# Minibinder substitutions against the SprT-like protein of an uncultured Caudovirales phage

The target is a SprT-like protein from an uncultured Caudovirales phage; the sequence shown may be one domain of it.

Target sequence: MRIRIANRTWSLDFVKASEMQSRANWGECDLPTARKPMMTVRRSLAPKAMLNVTVHEMLHACRPELSEEAVKDTADIIATALYKLGARITPPTV

Starting binder, the first reference: MAKLTFLNSDSTPEERRAVVIAFLRSARRDYERAGEYPIADAVGLVTDIFRGADVENRPPEAEQ

Computed backbone of the complex, before any changes:
Amino acid sequence: MRIRIANRTWSLDFVKASEMQSRANWGECDLPTARKPMMTVRRSLAPKAMLNVTVHEMLHACRPELSEEAVKDTADIIATALYKLGARITPPTV
Amino acid sequence: MAKLTFLNSDSTPEERRAVVIAFLRSARRDYERAGEYPIADAVGLVTDIFRGADVENRPPEAEQ
């Protein structure tokens, strides 16, 4: 999925754990200085976790100067509300 | 591509997206009132991403 953020084209990809830079990570976000900036989200997450991690990485991509604590707290609030509204992120078929 | 999907089939996917966008705009305003301007701006940019996402409704049992 390709997304315009701060006049750059980012990719948002849903990947296997083995395709993450760290197998422990549920989400990863490049620095905005990367040549081909990308956000990755682990494809195997439960629905609420997928919303949370996706929003979390989007916040990092949009404002990389935000602290991890601010991003986590904000993503928790947003994802919880979206989940209760019935919203889900459905990864593309492989 | 990734899609924004909804469990409730009683409304159109577009109507459900509008509810999500309204929530995100309200959250942005709340952060602005609290003086959290970088966070508010990030929420605004996230709102724009959800405005552009493909949408559909899903049957509830498909979630698991």
């Amino acid at each position: 999925m390709r997304i315009r953020i701060a006049n750059r084209t980012w990719s948002l990809d849903f990947v296997k754990a083995s395709e993450m830079q760290s197998r422990a990570n549920w989400g990863e976000c490049d620095l905005p200085t990367a040549r081909k900036p990308m956000m990755t989200v682990r494809r195997s997450l439960a629905p609420k976790a997928m919303l949370n991690v996706t929003v979390h990485e989007m916040l990092h991509a949009c404002r990389p100067e935000l602290s991890e604590e601010a991003v986590k707290d904000t993503a928790d609030i947003i994802a919880t509300a979206l989940y209760k509204l019935g919203a889900r992120i459905t990864p593309p078929t492989v | 591509m990734a899609k924004l999907t909804f469990l409730n089939s009683d409304s159109t996917p577009e109507e459900r997206r509008a509810v999500v966008i309204a929530f995100l705009r309200s959250a942005r305003r709340d952060y602005e009132r609290a003086g959290e301007y970088p966070i508010a701006d990030a929420v605004g940019l996230v709102t724009d991403i959800f405005r552009g996402a493909d949408v559909e409704n899903r049957p509830p049992e498909a979630e698991q």

All structures and binding effects described here were computed from predicted models; none was measured in an experiment.

## 1. V to T at position 46

The likely effect of V to T at position 46 was that binding got weaker, so the reference stayed as it was. V46 sat in the binder's second helix and packed on the target's M58 and L59. The variant's own contacts could not be modelled reliably. Threonine is close to valine in size but carries a hydroxyl, so the probable cost was a polar group placed against greasy side chains.

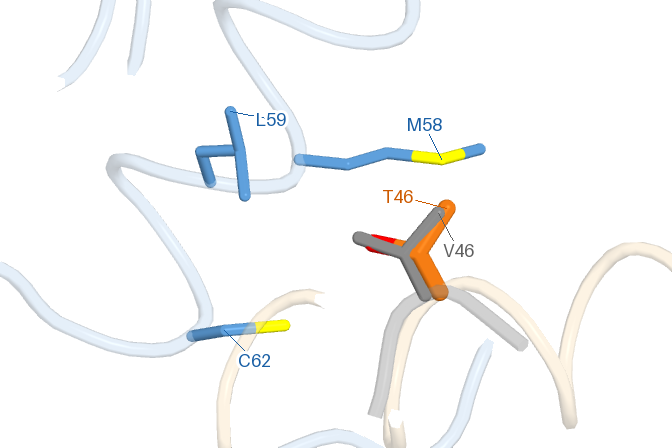
Close-up of V to T at position 46, with the old side chain in gray, the new one in orange and the target's M58, L59 and C62 in blue. Throughout, dashed lines are the polar contacts of just the one model drawn; some don't hold up in repeat predictions, and the text doesn't count them.

## 2. P to W at 38, D to Q at 41, Q to V at 64

With P to W at position 38, D to Q at 41 and Q to V at 64 taken on together, the predicted result was a loss of binding, and the reference was kept. In helix 2, D41 made a salt bridge with the target's R63, while P38 lay only loosely against R63, E65 and L66. Q64, at the binder's end, had no lasting contact. Glutamine has no charge to pair with R63, which may explain part of the loss, but the three substitutions were not separated.

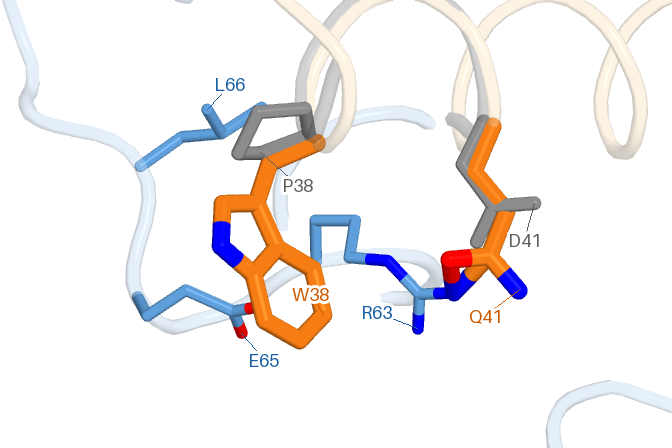
Close-up of P to W at position 38 and D to Q at position 41, with the target's R63, E65 and L66.

## 3. E to I at position 63

In silico, the affinity of the variant with E to I at position 63 was about on par with the reference, which was not replaced. E63, in the loop near the binder's end, formed a salt bridge with the target's R88. I63 made no lasting contact with the target. The charge pair was therefore probably worth little overall in this model.

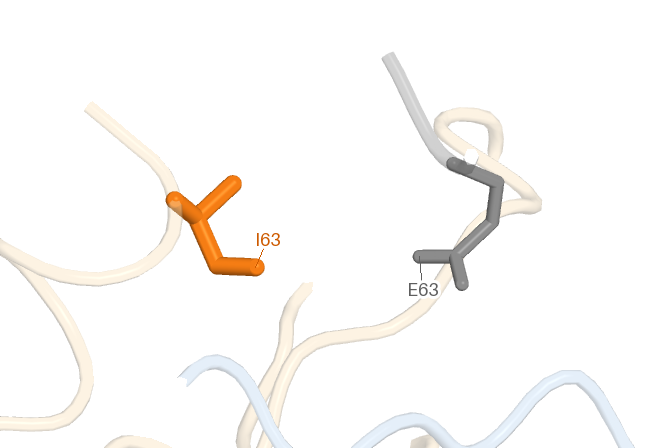
Close-up of E to I at position 63, with the old binder laid onto the new pose and no target residue close enough to be drawn.

## 4. R to K at 16, V to N at 46, F to W at 50

Outcome of R to K at position 16, V to N at 46 and F to W at 50: predicted to destabilize the complex with the target, leaving the reference in place. In helix 1, R16's side chain hydrogen-bonded to the backbone of the target's L85. In helix 2, V46 covered M58 and L59, and F50 packed on V55 and L82. How the new side chains sat was uncertain. Polar asparagine among hydrophobic residues is a plausible contributor, though the step cannot divide the blame.

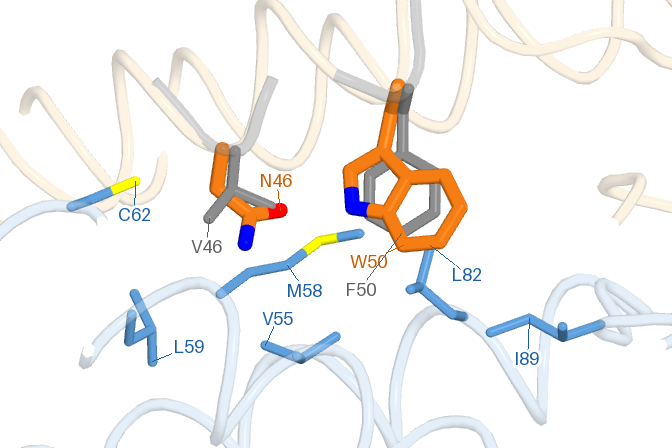
Close-up of V to N at position 46 and F to W at position 50, with the target's V55, M58, L59, C62, L82 and I89.

## 5. F to S at position 50

Entry type: variant. Change: F to S at position 50. Predicted verdict: strongly destabilizing for binding; reference unchanged. The phenyl ring of F50, in helix 2, filled space against the target's V55 and L82. Serine is small and polar, so it probably left much of that greasy surface uncovered, although the model did not settle on dependable contacts for it.

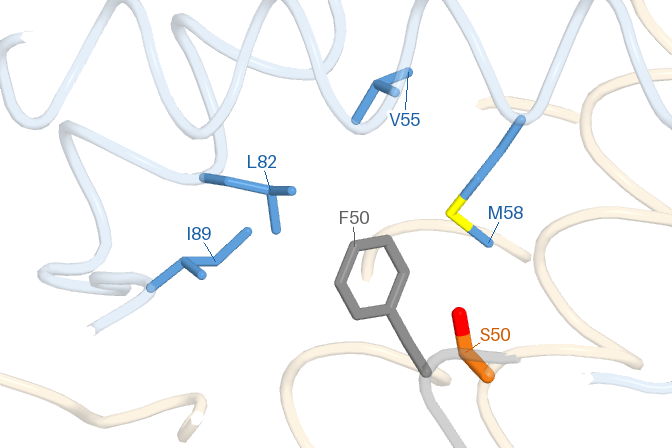
Close-up of F to S at position 50, with the target's V55, M58, L82 and I89.

## 6. F to Y at 23, Y to F at 31, A to H at 42

The likely effect of F to Y at position 23, Y to F at 31 and A to H at 42 was that binding got much weaker, and the reference stood. In helix 1, F23 packed on the target's I78 and A81, and Y31 both packed on T74 and hydrogen-bonded to it. In helix 2, the small A42 rested on R63. Phenylalanine at 31 lacks the hydroxyl needed for the bond to T74, one possible loss among three changes that were tested only together.

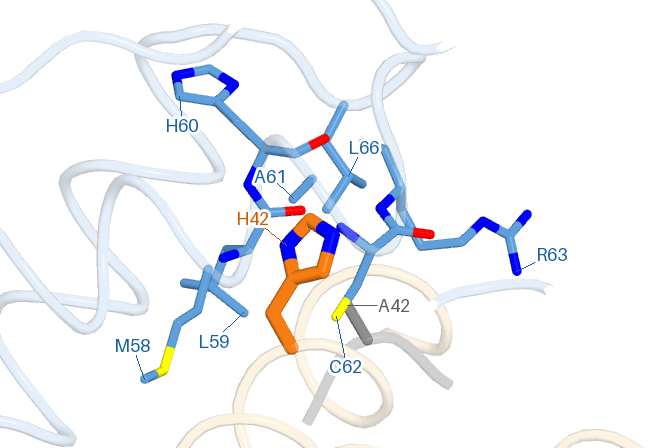
Close-up of A to H at position 42, with the variant laid onto the earlier design's pose and the target's M58, L59, H60, A61, C62, R63 and L66 shown.

## 7. A to I at position 42

Taking on A to I at position 42 was predicted to bring a large loss of binding, so the reference did not change. This was a single substitution, at the helix 2 position where alanine packed on the target's R63. Isoleucine is hydrophobic too but much bulkier, which suggests that room was the problem. Its placement was not resolved, so a clash remains an inference.

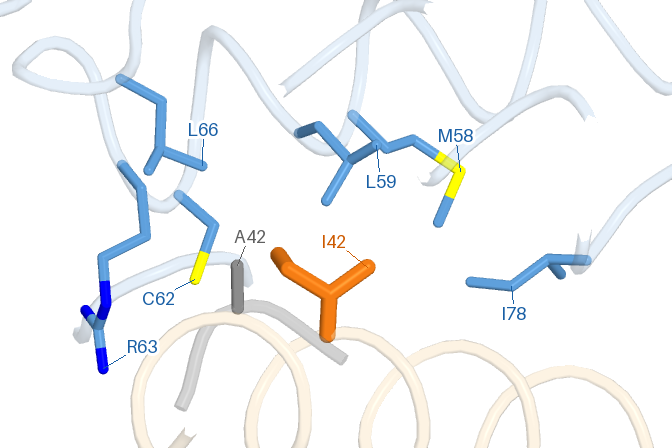
Close-up of A to I at position 42, with the target's M58, L59, C62, R63, L66 and I78.

## 8. F to K at 6, V to Q at 19, V to A at 43

In silico, the affinity of the variant with F to K at position 6, V to Q at 19 and V to A at 43 declined far below that of the reference, which was retained. F6, in the binder's first strand, packed on the target's A87; V19, in helix 1, on L85; and V43, in helix 2, on I78. All three substitutions gave up hydrophobic surface, and two of them brought in polar groups. That probably explains the direction of the result, but not each one's share.

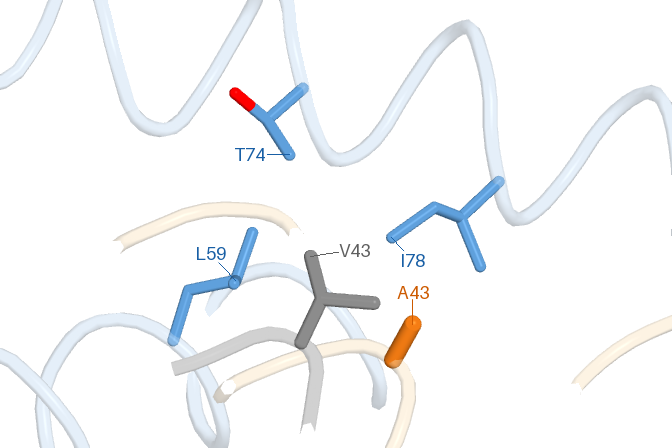
Close-up of V to A at position 43, with the target's L59, T74 and I78.

## 9. T to N at position 5

Outcome of T to N at position 5: predicted to destabilize the complex with the target; the reference was kept. T5, in strand 1, paired backbone to backbone with the target's R88 and also hydrogen-bonded to T90. N5 kept both and added packing on R88. Elsewhere, however, the binder's R16 lost its hydrogen bond to the backbone of L85, and I49 no longer packed on I5. Those distant losses may have outweighed the local gain.

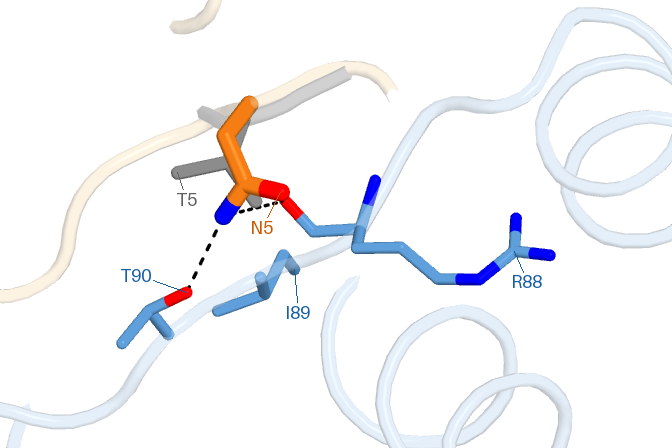
Close-up of T to N at position 5, with the target's R88, I89 and T90.

## 10. A to T at position 42

Entry type: variant. Change: A to T at position 42. Predicted verdict: destabilizing for binding; reference unchanged. The alanine here, in helix 2, packed on the target's R63. Threonine is smaller than isoleucine or histidine but still larger than alanine, so limited space is again the likely explanation. The variant's contacts were too uncertain to confirm it.

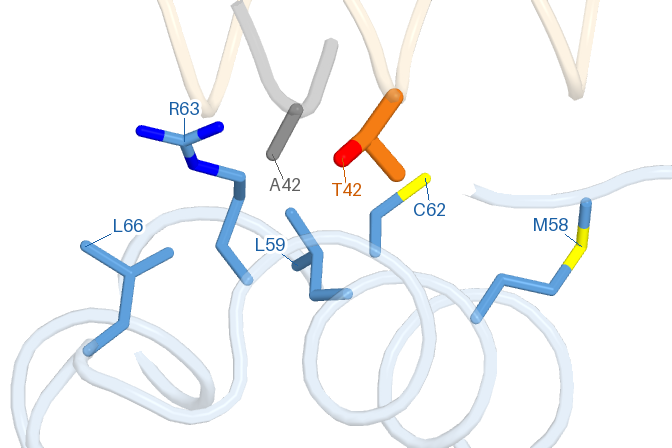
Close-up of A to T at position 42, with the target's M58, L59, C62, R63 and L66.

## 11. F to Y at position 50

The likely effect of F to Y at position 50 was that binding got much weaker, and the reference held. F50 packed on the target's V55 and L82 from helix 2. Tyrosine keeps the aromatic ring and adds one hydroxyl, so the probable trouble was a polar group with no good partner in a hydrophobic setting. No trustworthy contacts were available to show where it went.

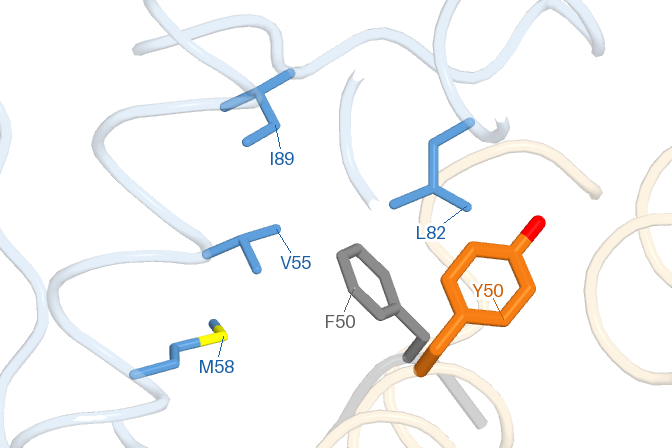
Close-up of F to Y at position 50, with the target's V55, M58, L82 and I89.

## 12. L to Q at position 45

Taking on L to Q at position 45 was predicted to improve binding, and the variant became the new reference. L45, in helix 2, packed on the target's C62. Q45 kept that packing, and its side chain also hydrogen-bonded to the backbone of A6. Glutamine's polar amide, on a side chain still long enough to cover C62, probably accounts for the gain.

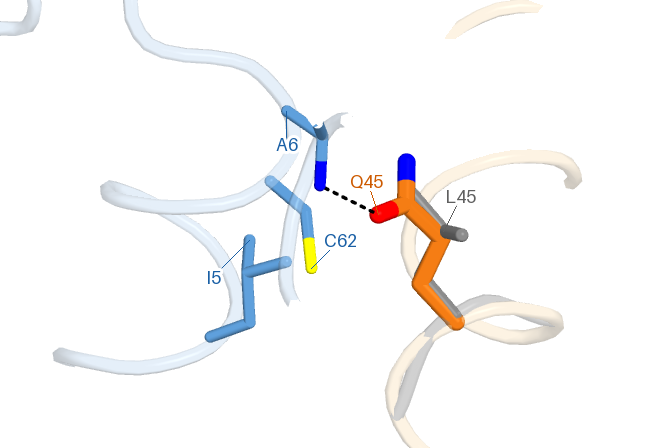
Close-up of L to Q at position 45, with the target's I5, A6 and C62.

## 13. F to L at 6, I to S at 49, E to R at 63

In silico, the affinity of the variant with F to L at position 6, I to S at 49 and E to R at 63 declined far below that of the reference, which still carried Q45. In strand 1, L6 lost the packing that F6 had on the target's A87. In helix 2, I49 had packed on I3, I5 and M58, whereas S49 only grazed them and R4. E63 had lain loosely by T93, and R63 found no lasting contact. The binder's F23 gained packing on L85, but L24 lost I78 and F50 lost V55. Reduced hydrophobic cover is the likely theme, with no single culprit shown.

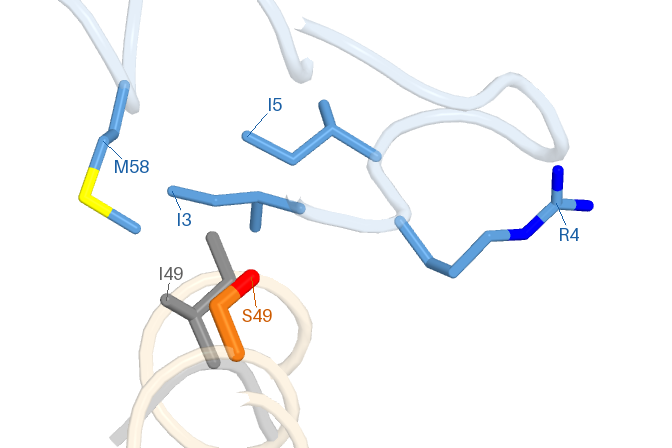
Close-up of I to S at position 49, with the target's I3, R4, I5 and M58.

## 14. S to T at 9, A to L at 27, V to I at 46

Outcome of S to T at position 9, A to L at 27 and V to I at 46: predicted to stabilize the complex with the target. All three were carried into the new reference. L27, in helix 1, packed on the target's I77 and I78, where A27 had touched nothing steadily. I46 kept V46's packing on M58 and L59, and position 9, in a loop, made no lasting contact before or after. The binder's A42 lost its packing on R63, and F50 lost V55. Added hydrophobic surface at 27 may have helped most, but the three were never tested apart.

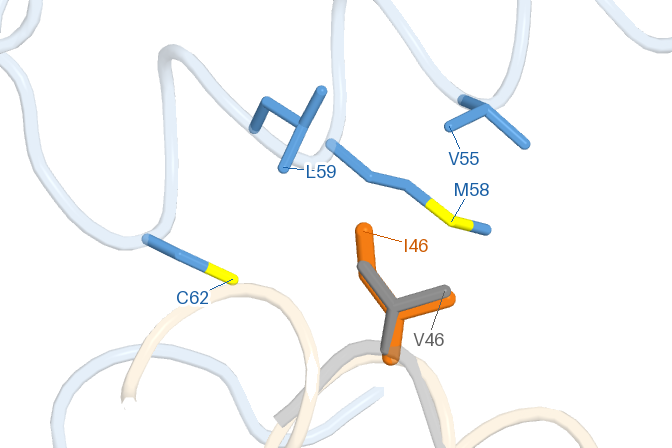
Close-up of V to I at position 46, with the target's V55, M58, L59 and C62.

## 15. D to E at position 54

Entry type: variant. Change: D to E at position 54. Predicted verdict: about neutral for binding; reference unchanged. Position 54, in the binder's second strand, had no lasting contact with the target with either residue. Both side chains are acidic and differ only in length, so little change would be expected away from the interface.

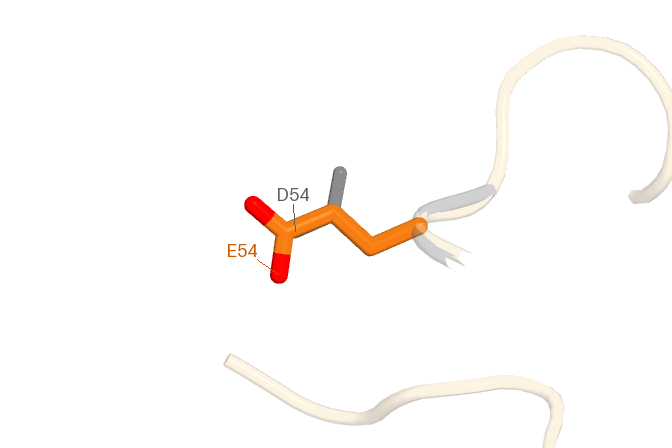
Close-up of D to E at position 54, with no target residue close enough to be drawn.

## 16. L to A at position 24

The likely effect of L to A at position 24 was that binding got weaker, and the reference was kept. L24, in helix 1, packed on the target's I78; A24 was too short to keep a steady contact. The binder's A2 and L4 gained packing on M1, and F6 on L85. Against that, T5 lost its hydrogen bond to T90, R16 its bond to the backbone of L85, and V20 its packing on L82. The lost leucine bulk probably was not made good by the new contacts.

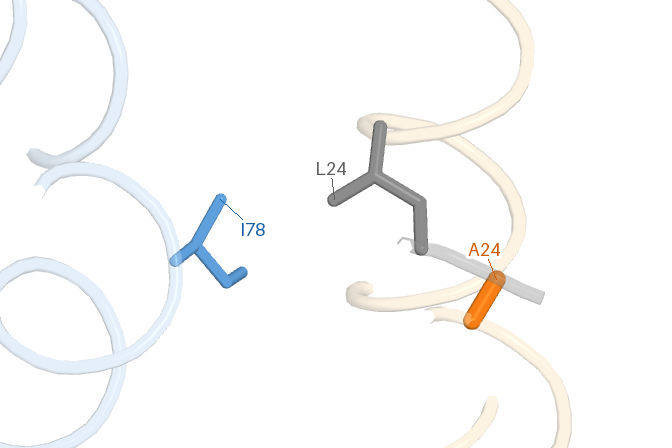
Close-up of L to A at position 24, with the target's I78.

## 17. I to P at position 46

Taking on I to P at position 46 was predicted to bring a large loss of binding, so the reference was retained. I46 had packed on the target's M58 and L59, while P46 only brushed C62. The binder's A42 regained packing on R63, but T5 lost its hydrogen bond to T90, F23 its packing on L82, and P38 its packing on R63. Proline fits poorly within a helix, which probably explains why the damage spread.

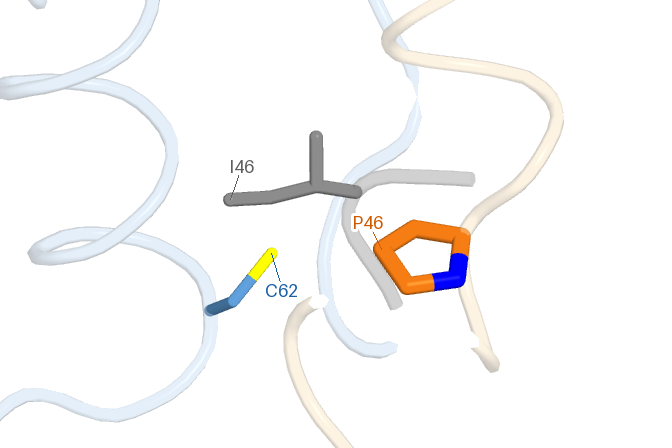
Close-up of I to P at position 46, with the old binder laid onto the new pose and the target's C62 shown.

## 18. L to Q at 7, Y to L at 31, V to H at 43

In silico, the affinity of the variant with L to Q at position 7, Y to L at 31 and V to H at 43 declined far below that of the reference, which did not change. Q7, in a loop, kept L7's backbone pairing with the target's G86 and its packing on R88. H43, in helix 2, packed on I78, which V43 had only grazed along with T74. L31, in helix 1, lost both the hydrogen bond to T74 and the packing on it. The binder's V20 gained L85, but F23 lost I78 and L82, and L27 lost I77. Leucine cannot replace tyrosine's hydroxyl, a likely part of the loss, though the changes came together.

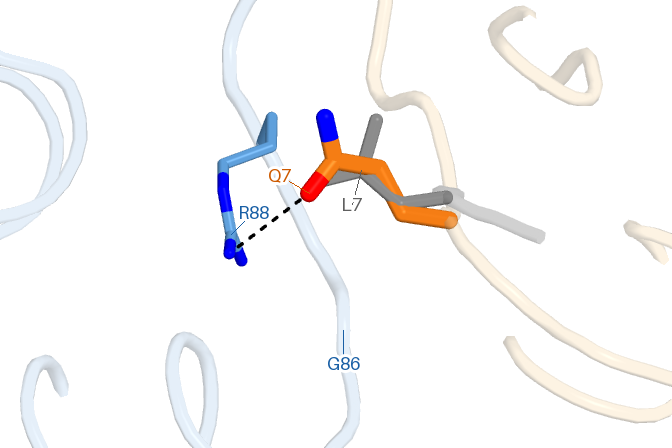
Close-up of L to Q at position 7, with the target's G86 and R88.

## 19. A to L at position 2

Outcome of A to L at position 2: predicted to stabilize the complex with the target, so the variant became the reference. A2, in the loop before strand 1, had packed on the target's F14; L2 packed on M1 instead. The binder's K3 also gained packing on T90, L4 on I89, and F50 on V55. The larger hydrophobic side chain probably helped by covering more of the target's greasy edge.

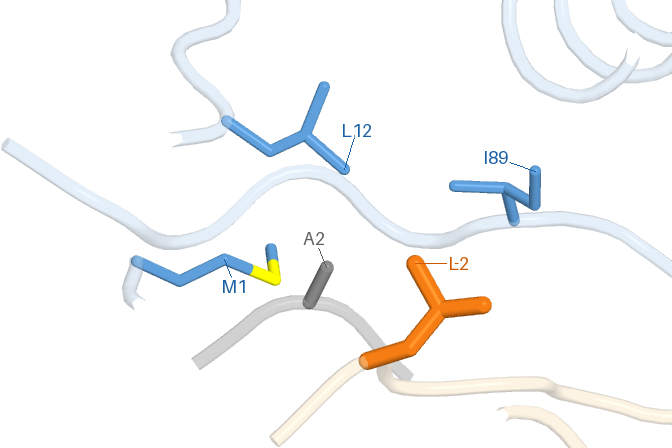
Close-up of A to L at position 2, with the old binder laid onto the new pose and the target's M1, L12 and I89 shown.

## The final design

The last reference was the best design overall. It carried L2, T9, L27, Q45 and I46, and was predicted to bind far better than the starting binder.

Final binder sequence: MLKLTFLNTDSTPEERRAVVIAFLRSLRRDYERAGEYPIADAVGQITDIFRGADVENRPPEAEQ

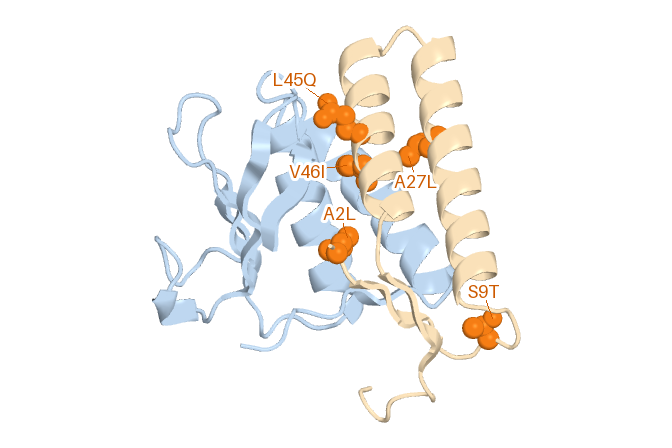
The whole final complex, with the target in pale blue, the binder in pale orange and the side chains that differ from the start as orange spheres.

## What this target wants from a binder

The predictions favor a hydrophobic core on the binder's two helices. Position 50 calls for phenylalanine: serine and tyrosine each failed badly alone, and tryptophan was in a losing group. Position 46 wants a branched hydrophobic residue, valine or isoleucine, and neither threonine nor proline. Leucine is favored at 24, and probably at 27, where its gain came alongside two other changes. Isoleucine at 49 and phenylalanine at 6 look worth keeping, though their replacements were tested only in groups.

Position 42 should stay small. Alanine outdid threonine and isoleucine singly, and histidine fared badly in a group. Its contact with the target's R63 seems less important than its size, since a better design lost that contact.

Polar groups are favored where they have a partner. Glutamine at 45 reached the backbone of the target's A6 while still covering C62. Threonine at 5 suits the strand edge near R88 and T90 better than asparagine. Tyrosine at 31, bonded to T74, and aspartate at 41, paired with R63, are sensible to keep, with the doubt that their replacements were never isolated.

At the front edge, leucine at 2 is favored over alanine. Positions 54 and 63 tolerated the single changes tried, so they offer freedom but little expected gain. Above all, the predictions advise against placing unpartnered polar groups on the greasy patch around M58, L59 and L82, and against adding bulk at 42.